Researcher: The target is the CRISPR-associated endoribonuclease Cas2 from Alphaproteobacteria: MALFVISYDLHNQRDYPRIWQRLEELGAAKLLESLWLLDINNSTTEVRDHLKSYIDQDDSLAVIELKQGSMWATVRAMPNGINWLKQHLRS

The starting nanobody, numbered sequentially rather than by an antibody scheme, is: QVQLQESGGGLVQPGGSLRLSCAASGSTFSIKAMGWYRQVPGKERELVATITNDGRTNFADSARGRFTISRGNAKNTVYLQMNNLKPEDTAVYYCWSVYRRGGIYLTWGQGTQVTVSS

Predicted complex (target, then binder):
Amino acid sequence: MALFVISYDLHNQRDYPRIWQRLEELGAAKLLESLWLLDINNSTTEVRDHLKSYIDQDDSLAVIELKQGSMWATVRAMPNGINWLKQHLRS
Amino acid sequence: QVQLQESGGGLVQPGGSLRLSCAASGSTFSIKAMGWYRQVPGKERELVATITNDGRTNFADSARGRFTISRGNAKNTVYLQMNNLKPEDTAVYYCWSVYRRGGIYLTWGQGTQVTVSS
Repeated sequence: MALFVISYDLHNQRDYPRIWQRLEELGAAKLLESLWLLDINNSTTEVRDHLKSYIDQDDSLAVIELKQGSMWATVRAMPNGINWLKQHLRS
Repeated sequence: QVQLQESGGGLVQPGGSLRLSCAASGSTFSIKAMGWYRQVPGKERELVATITNDGRTNFADSARGRFTISRGNAKNTVYLQMNNLKPEDTAVYYCWSVYRRGGIYLTWGQGTQVTVSS
């Protein structure tokens, strides 16, 4: 089991970017408009390579692994993301 | 560990049809979503179609209207029906699955070649 922060910069504006549905299918939780949290049993590079297929060639993507027990703080973040943080990063 | 087995690829003429199948097997798992992507050598992978456990589907623009995706009776199998095939559909088609087995996993098959010869 590994925990990830995923963030992207999308240049082509869509009402529903392709990466959103894929992140939802992976069970990710949206914390901010372009920042998601994910618990999945894959490597950092596997997650990056999979998600890369759902952004455009001029877009950017970062996948960063979180340690268990990492501290967090938010202001006006989305409820599903806050619930994810409480569930996975509170000891 | 869940394994995916693709079948149904091959050579077809433009305008023809193929049906790809992918079966998930392994011990004690539940499928959350399955789908297909394709890759032409030297190019990035392209989403083709996705189907979730509750039946929601999504398609790439290049596939919409020509391809359909469905699940089998046990919901551990996915089918991709490809109609009106074009040379640009030539690629290796990979089945992928998101499944739960204690945690969430993403896995891929080995791929099946589809060649549309003009």

Modeller: Every structure and every effect on binding here is computed, a judgement drawn from a predicted interface rather than a measurement.

Researcher: What does G103R do in the binder's CDR3?

Modeller: It is predicted to impair binding. G103 only grazes target N41, and with arginine the complex cannot be modelled reliably. A long, charged side chain may be hard to accommodate here.

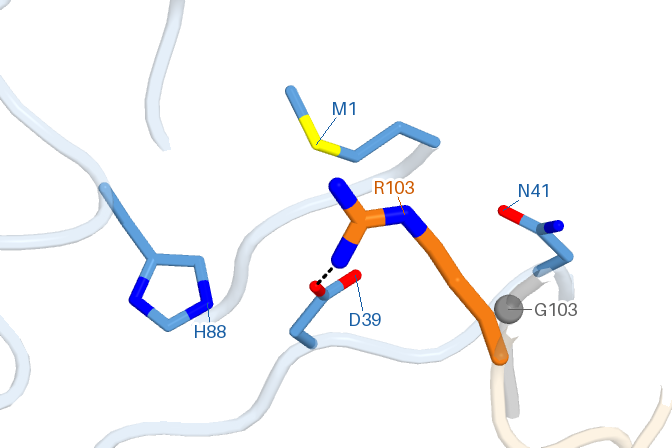
G103R near target D39 and N41, with the old side chain gray, the new one orange and target residues blue. Each close-up shows one of several predicted models, with close polar atoms joined by dashes; only those that persist from model to model count as bonds in the text.

Researcher: And V98K, in the same loop?

Modeller: That candidate is expected to be a weaker binder. Valine rests against target L26, whereas lysine leaves the binding mode uncertain. Bringing a charge to a hydrophobic contact is the likely cost.

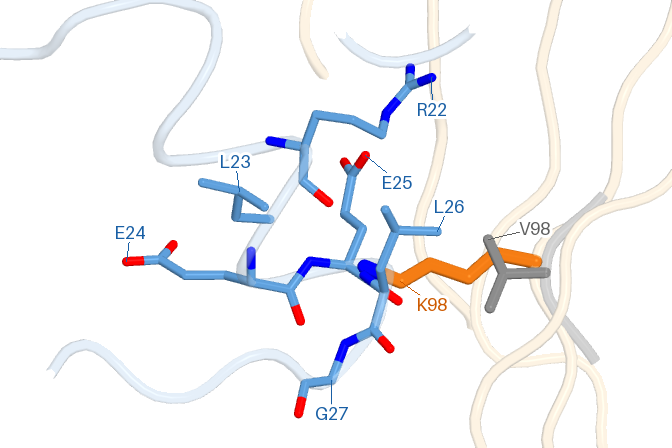
V98K laid onto the earlier pose, near target E25 and L26.

Researcher: How about L106W, further along CDR3?

Modeller: The substitution is predicted to be harmful. L106 lies against target L26 and H50 while its backbone hydrogen-bonds to N42. Tryptophan yields no dependable arrangement, perhaps because its rings overfill that space.

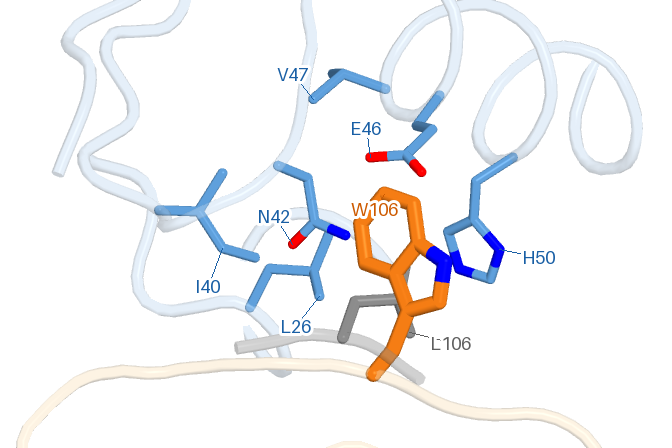
L106W near target L26, N42 and H50.

Researcher: What happens with N58D in CDR2?

Modeller: It is predicted to improve binding, and becomes the incumbent. Asparagine touches and hydrogen-bonds to target Q21; aspartate only brushes Q21 and R18. Those contacts alone don't explain the gain, though a negative charge near the arginine plausibly helps.

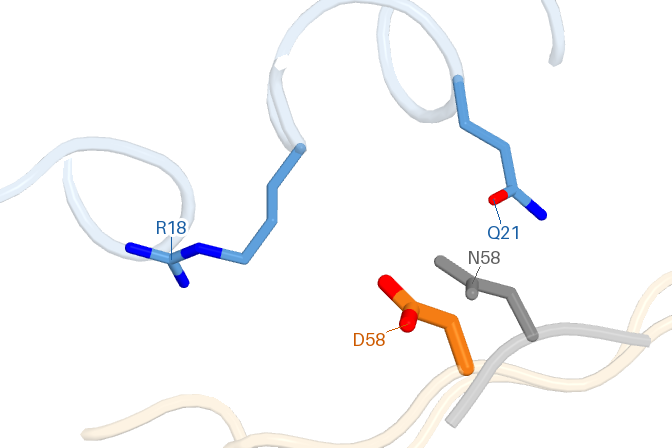
N58D beside target R18 and Q21.

Researcher: With D58 in place, how does L106Q fare?

Modeller: Expect a much weaker binder. The incumbent's leucine touches target H50 and bonds to N42 through its backbone, but the glutamine candidate has no reliable placement. Since the sizes are similar, the leucine's hydrophobic character probably matters.

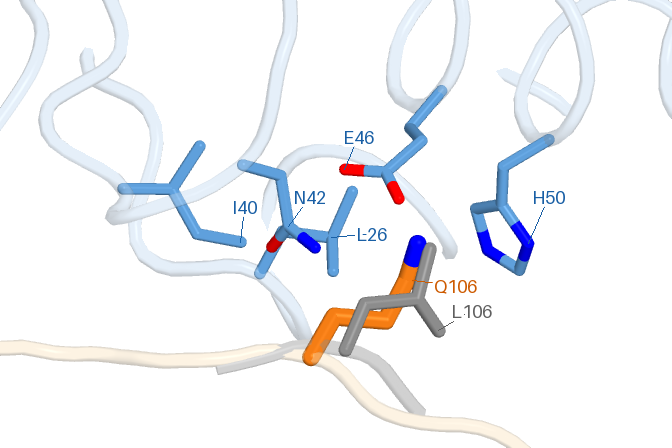
L106Q near target N42 and H50.

Researcher: What about its neighbour, with Y105I?

Modeller: This is predicted to impair binding. The tyrosine lies against target N41, and with isoleucine the docking becomes uncertain. A branched aliphatic group may be a poor partner for asparagine's flat, polar amide.

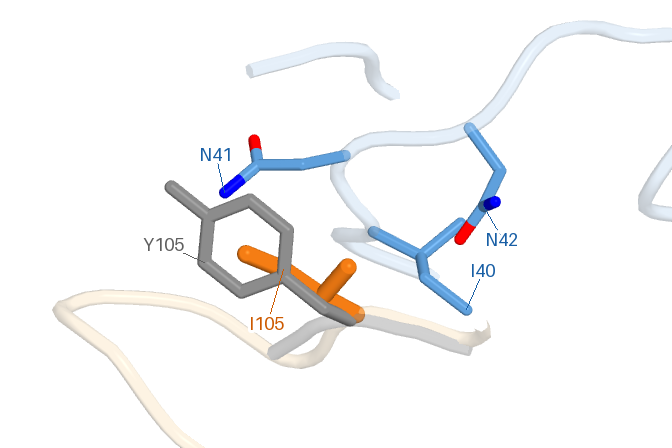
Y105I near target I40, N41 and N42.

Researcher: And Y105Q?

Modeller: That is predicted to be harmless, with no gain, so the incumbent stays. Glutamine keeps the contact with target N41, although a hydrogen bond from binder I104's backbone to N41 disappears. An aromatic ring seems dispensable.

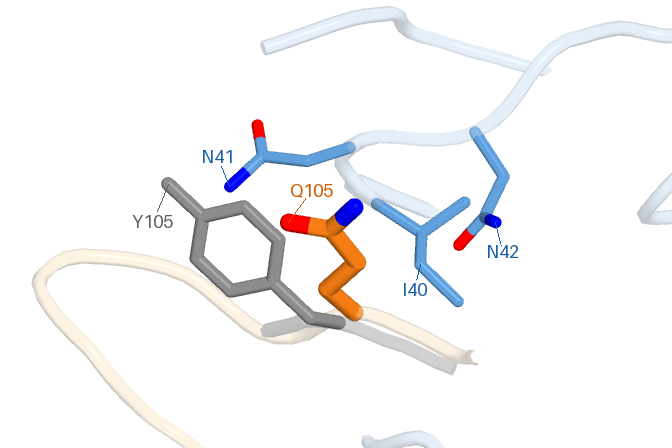
Y105Q near target I40, N41 and N42.

Researcher: What does G102D do, earlier in CDR3?

Modeller: Predicted binding is essentially unchanged, and the substitution is not kept. Neither glycine nor aspartate makes lasting contact with the target, so the added charge presumably faces solvent.

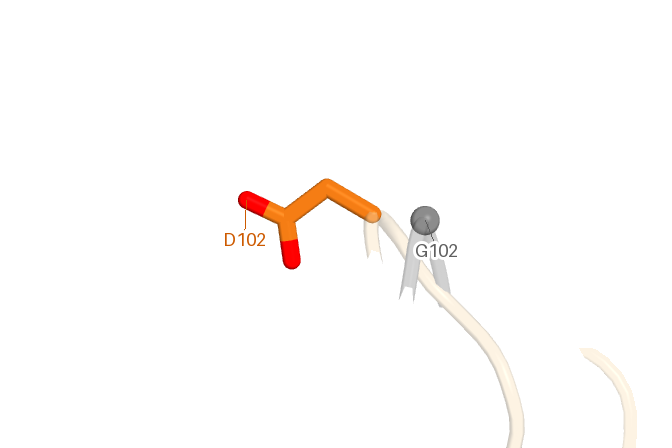
G102D, with no target residue close enough to draw.

Researcher: How does Y105F compare?

Modeller: It is expected to bind about as well as the incumbent, which remains. Phenylalanine meets target N41 as tyrosine does, suggesting the hydroxyl adds little. Elsewhere, binder D58 forms a salt bridge with target R18, without an overall benefit.

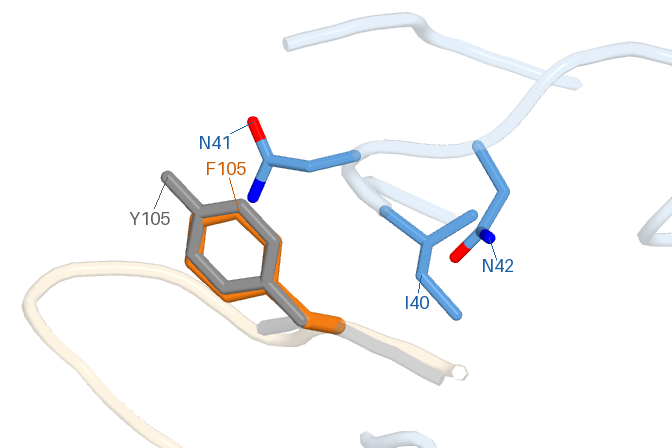
Y105F near target I40, N41 and N42.

Researcher: What about L106W now that the binder carries D58?

Modeller: It is predicted to be very harmful. Leucine's contacts with target H50 and N42 again give way to an unreliable complex. The CDR2 change apparently does nothing to make room for tryptophan.

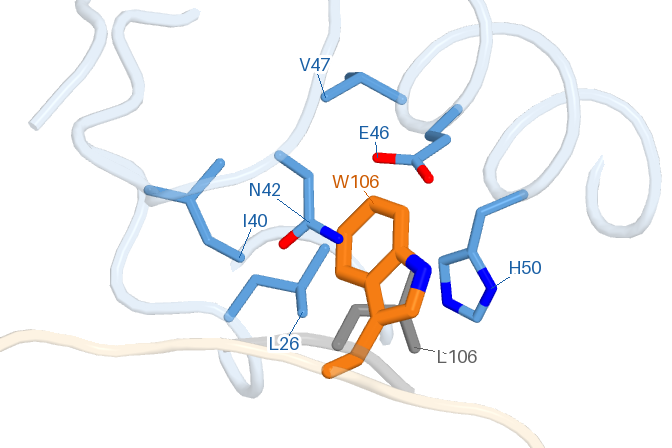
L106W near target N42, E46 and H50.

Researcher: And Y105L?

Modeller: This candidate is expected to be a far weaker binder. Where tyrosine leans on target N41, leucine leaves the nanobody without a trustworthy position. Tyrosine, phenylalanine and glutamine all end in flat groups that leucine and isoleucine lack, which may explain the split.

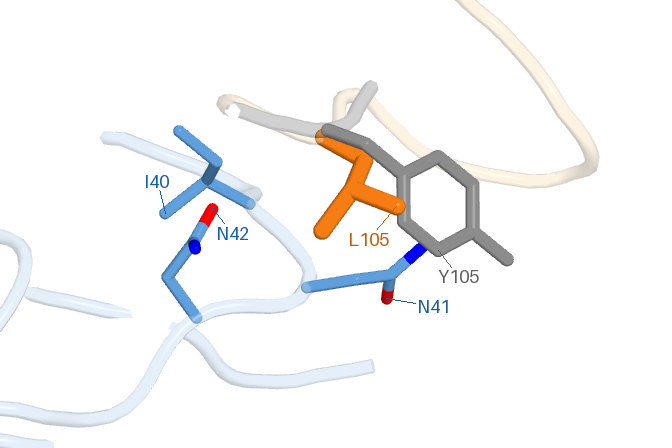
Y105L near target I40, N41 and N42.

Researcher: What does L106R do?

Modeller: It is predicted to impair binding severely. Leucine sits against target H50 with its backbone bonded to N42; arginine gives no credible binding mode, despite acidic target E46 nearby. The site seems to prefer a hydrophobic side chain of moderate size.

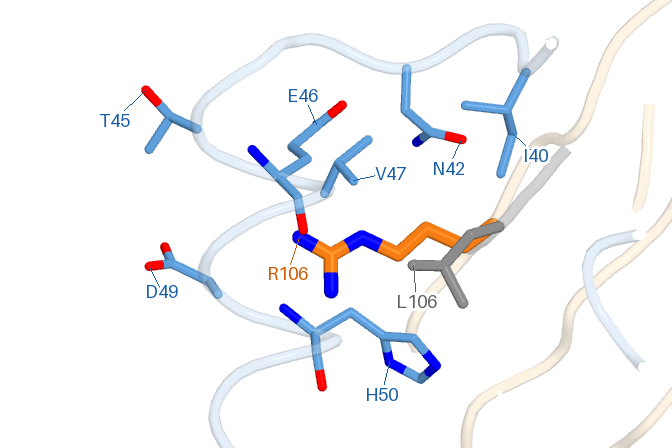
L106R laid onto the earlier pose, near target N42, E46 and H50.

Researcher: How about T52S in CDR2?

Modeller: That is predicted to be helpful, and joins N58D in the incumbent. Threonine simply touches target E25, whereas serine hydrogen-bonds to Q21 and E25. Removing the methyl probably lets the hydroxyl reach these polar partners. Binder R56 also meets target Q21 and D58 forms a salt bridge with R18, although binder D54 comes close to the like-charged E25.

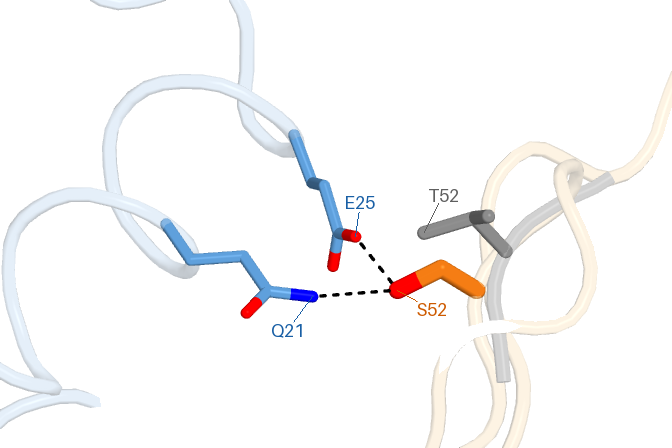
T52S beside target Q21 and E25.

Researcher: What happens with I104A in CDR3?

Modeller: The result is expected to be a much stronger binder, so it takes over as the incumbent. Alanine retains isoleucine's contacts with target L26 and I40 and its backbone hydrogen bonding to N41, and adds a backbone-to-backbone bond with D39. The smaller side chain may let the loop settle closer to that target strand.

Elsewhere, binder K32 reaches target E25, R100 rests on L26, and S52 gains a hydrogen bond to R22. The close approach of binder D54 to E25 also goes away.

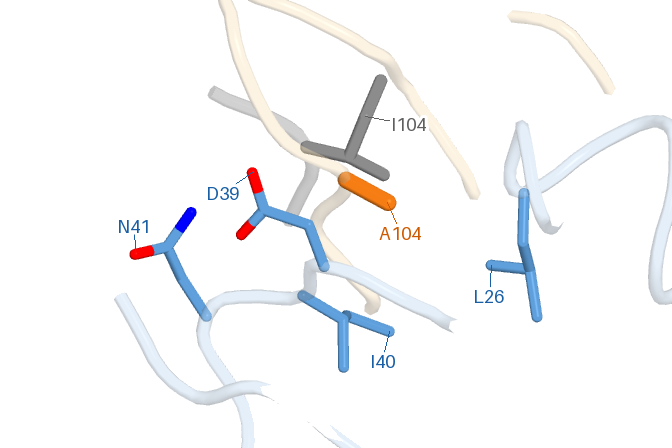
I104A beside target L26, D39, I40 and N41.

Researcher: What does the reversion S52T do at this point?

Modeller: It is predicted to be very harmful. Serine's hydrogen bonds to target Q21, R22 and E25 give way to a simple contact with E25. Binder K32 also loses E25, and R100 loses L26. This supports the idea that the extra methyl obstructs a close polar fit.

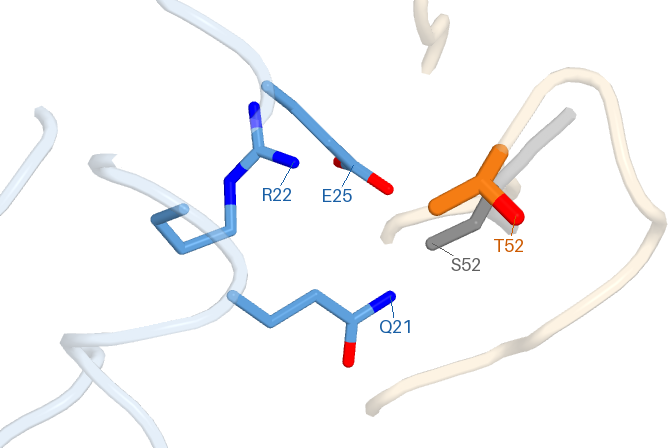
S52T beside target Q21, R22 and E25.

Researcher: And A33S in CDR1?

Modeller: It is predicted to be harmless but no better, and is not adopted. Alanine scarcely reaches target E25, while serine hydrogen-bonds to it. Binder K32 loses its contact with that same glutamate, so the changes may cancel.

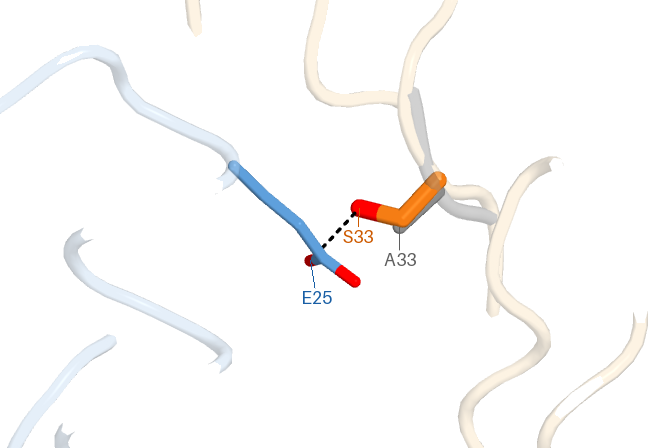
A33S beside target E25.

Researcher: How does D58S fare in CDR2?

Modeller: Expect a weaker binder. Aspartate's salt bridge with target R18 is lost, serine only skims Y54, and binder S52 no longer bonds to R22. Binder R100 gains a salt bridge with target D39 and a hydrogen bond to L26's backbone, apparently without compensating. As with asparagine earlier, a neutral residue seems less suited here than an acidic one.

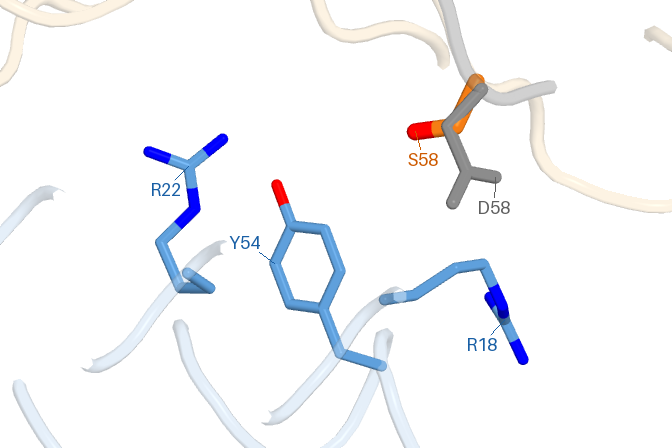
D58S near target R18, R22 and Y54.

Researcher: What about G103T in CDR3?

Modeller: Binding is predicted to stay about level, and the incumbent keeps its glycine. That glycine lightly touches target D39 and N41; threonine hydrogen-bonds to D39 and to the backbones of D39 and I40. The contacts don't explain why this brings no gain, but a small polar residue appears tolerated.

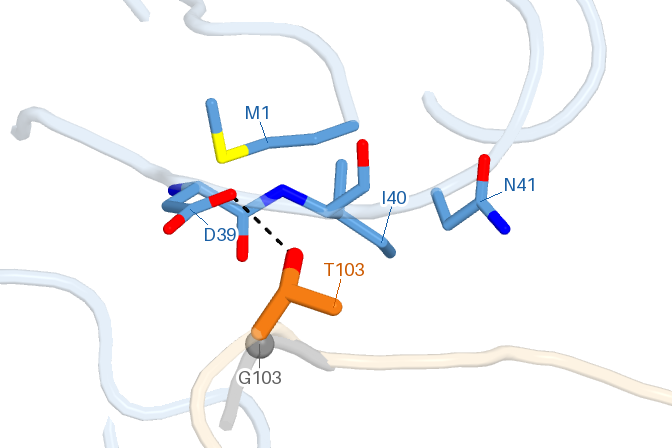
G103T beside target D39, I40 and N41.

Researcher: And A104F, next to it?

Modeller: That substitution is predicted to impair binding. Phenylalanine keeps alanine's contacts with target L26, I40 and N41 and reaches G27, but loses the backbone bond to D39. Binder K32 parts from target E25, and R100 from L26 and G27. Like isoleucine, the ring may hold the loop too far out.

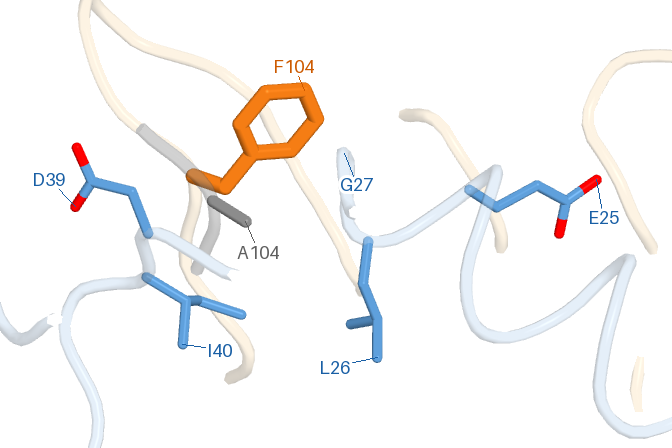
A104F beside target L26, G27, D39 and I40.

Researcher: Which design comes out best overall?

Modeller: The one carrying T52S+N58D+I104A, which has a confidently modelled interface and is expected to be a much stronger binder than the start: QVQLQESGGGLVQPGGSLRLSCAASGSTFSIKAMGWYRQVPGKERELVATISNDGRTDFADSARGRFTISRGNAKNTVYLQMNNLKPEDTAVYYCWSVYRRGGAYLTWGQGTQVTVSS

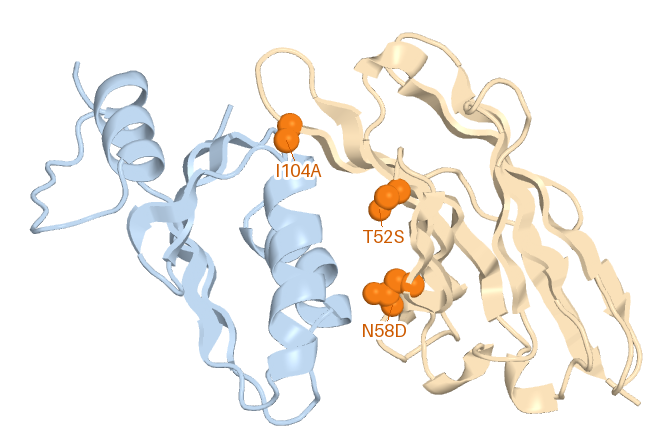
The final complex, with the target pale blue, the binder pale orange and side chains that differ from the start as orange spheres.

Researcher: What does this target want from a binder?

Modeller: The predictions favor a CDR3 whose backbone lies close along target D39 to N42. That calls for a small side chain at binder 104, alanine rather than isoleucine or phenylalanine, and leucine at 106 against target H50. Position 105 accepts tyrosine, phenylalanine or glutamine against target N41, while valine at 98 suits the hydrophobic L26.

In CDR2, they favor serine at 52, bonding to target Q21, R22 and E25, and aspartate at 58, paired with R18. The framework also contributes, though no candidate tests it: binder Y37 and T50 hydrogen-bond to target H50 and Y54, E44 pairs with K52, L47 rests on S53 and Y54, and W108 on E46.

The predictions argue against lysine at binder 98, arginine at 103, leucine or isoleucine at 105, and bulky or polar replacements at 106. They also disfavor threonine at 52 and losing the charge at 58. Extra hydrogen bonds from 33 or 103 bring no predicted gain by themselves; the larger benefit appears to come from trimming side chains so that the loops fit closely.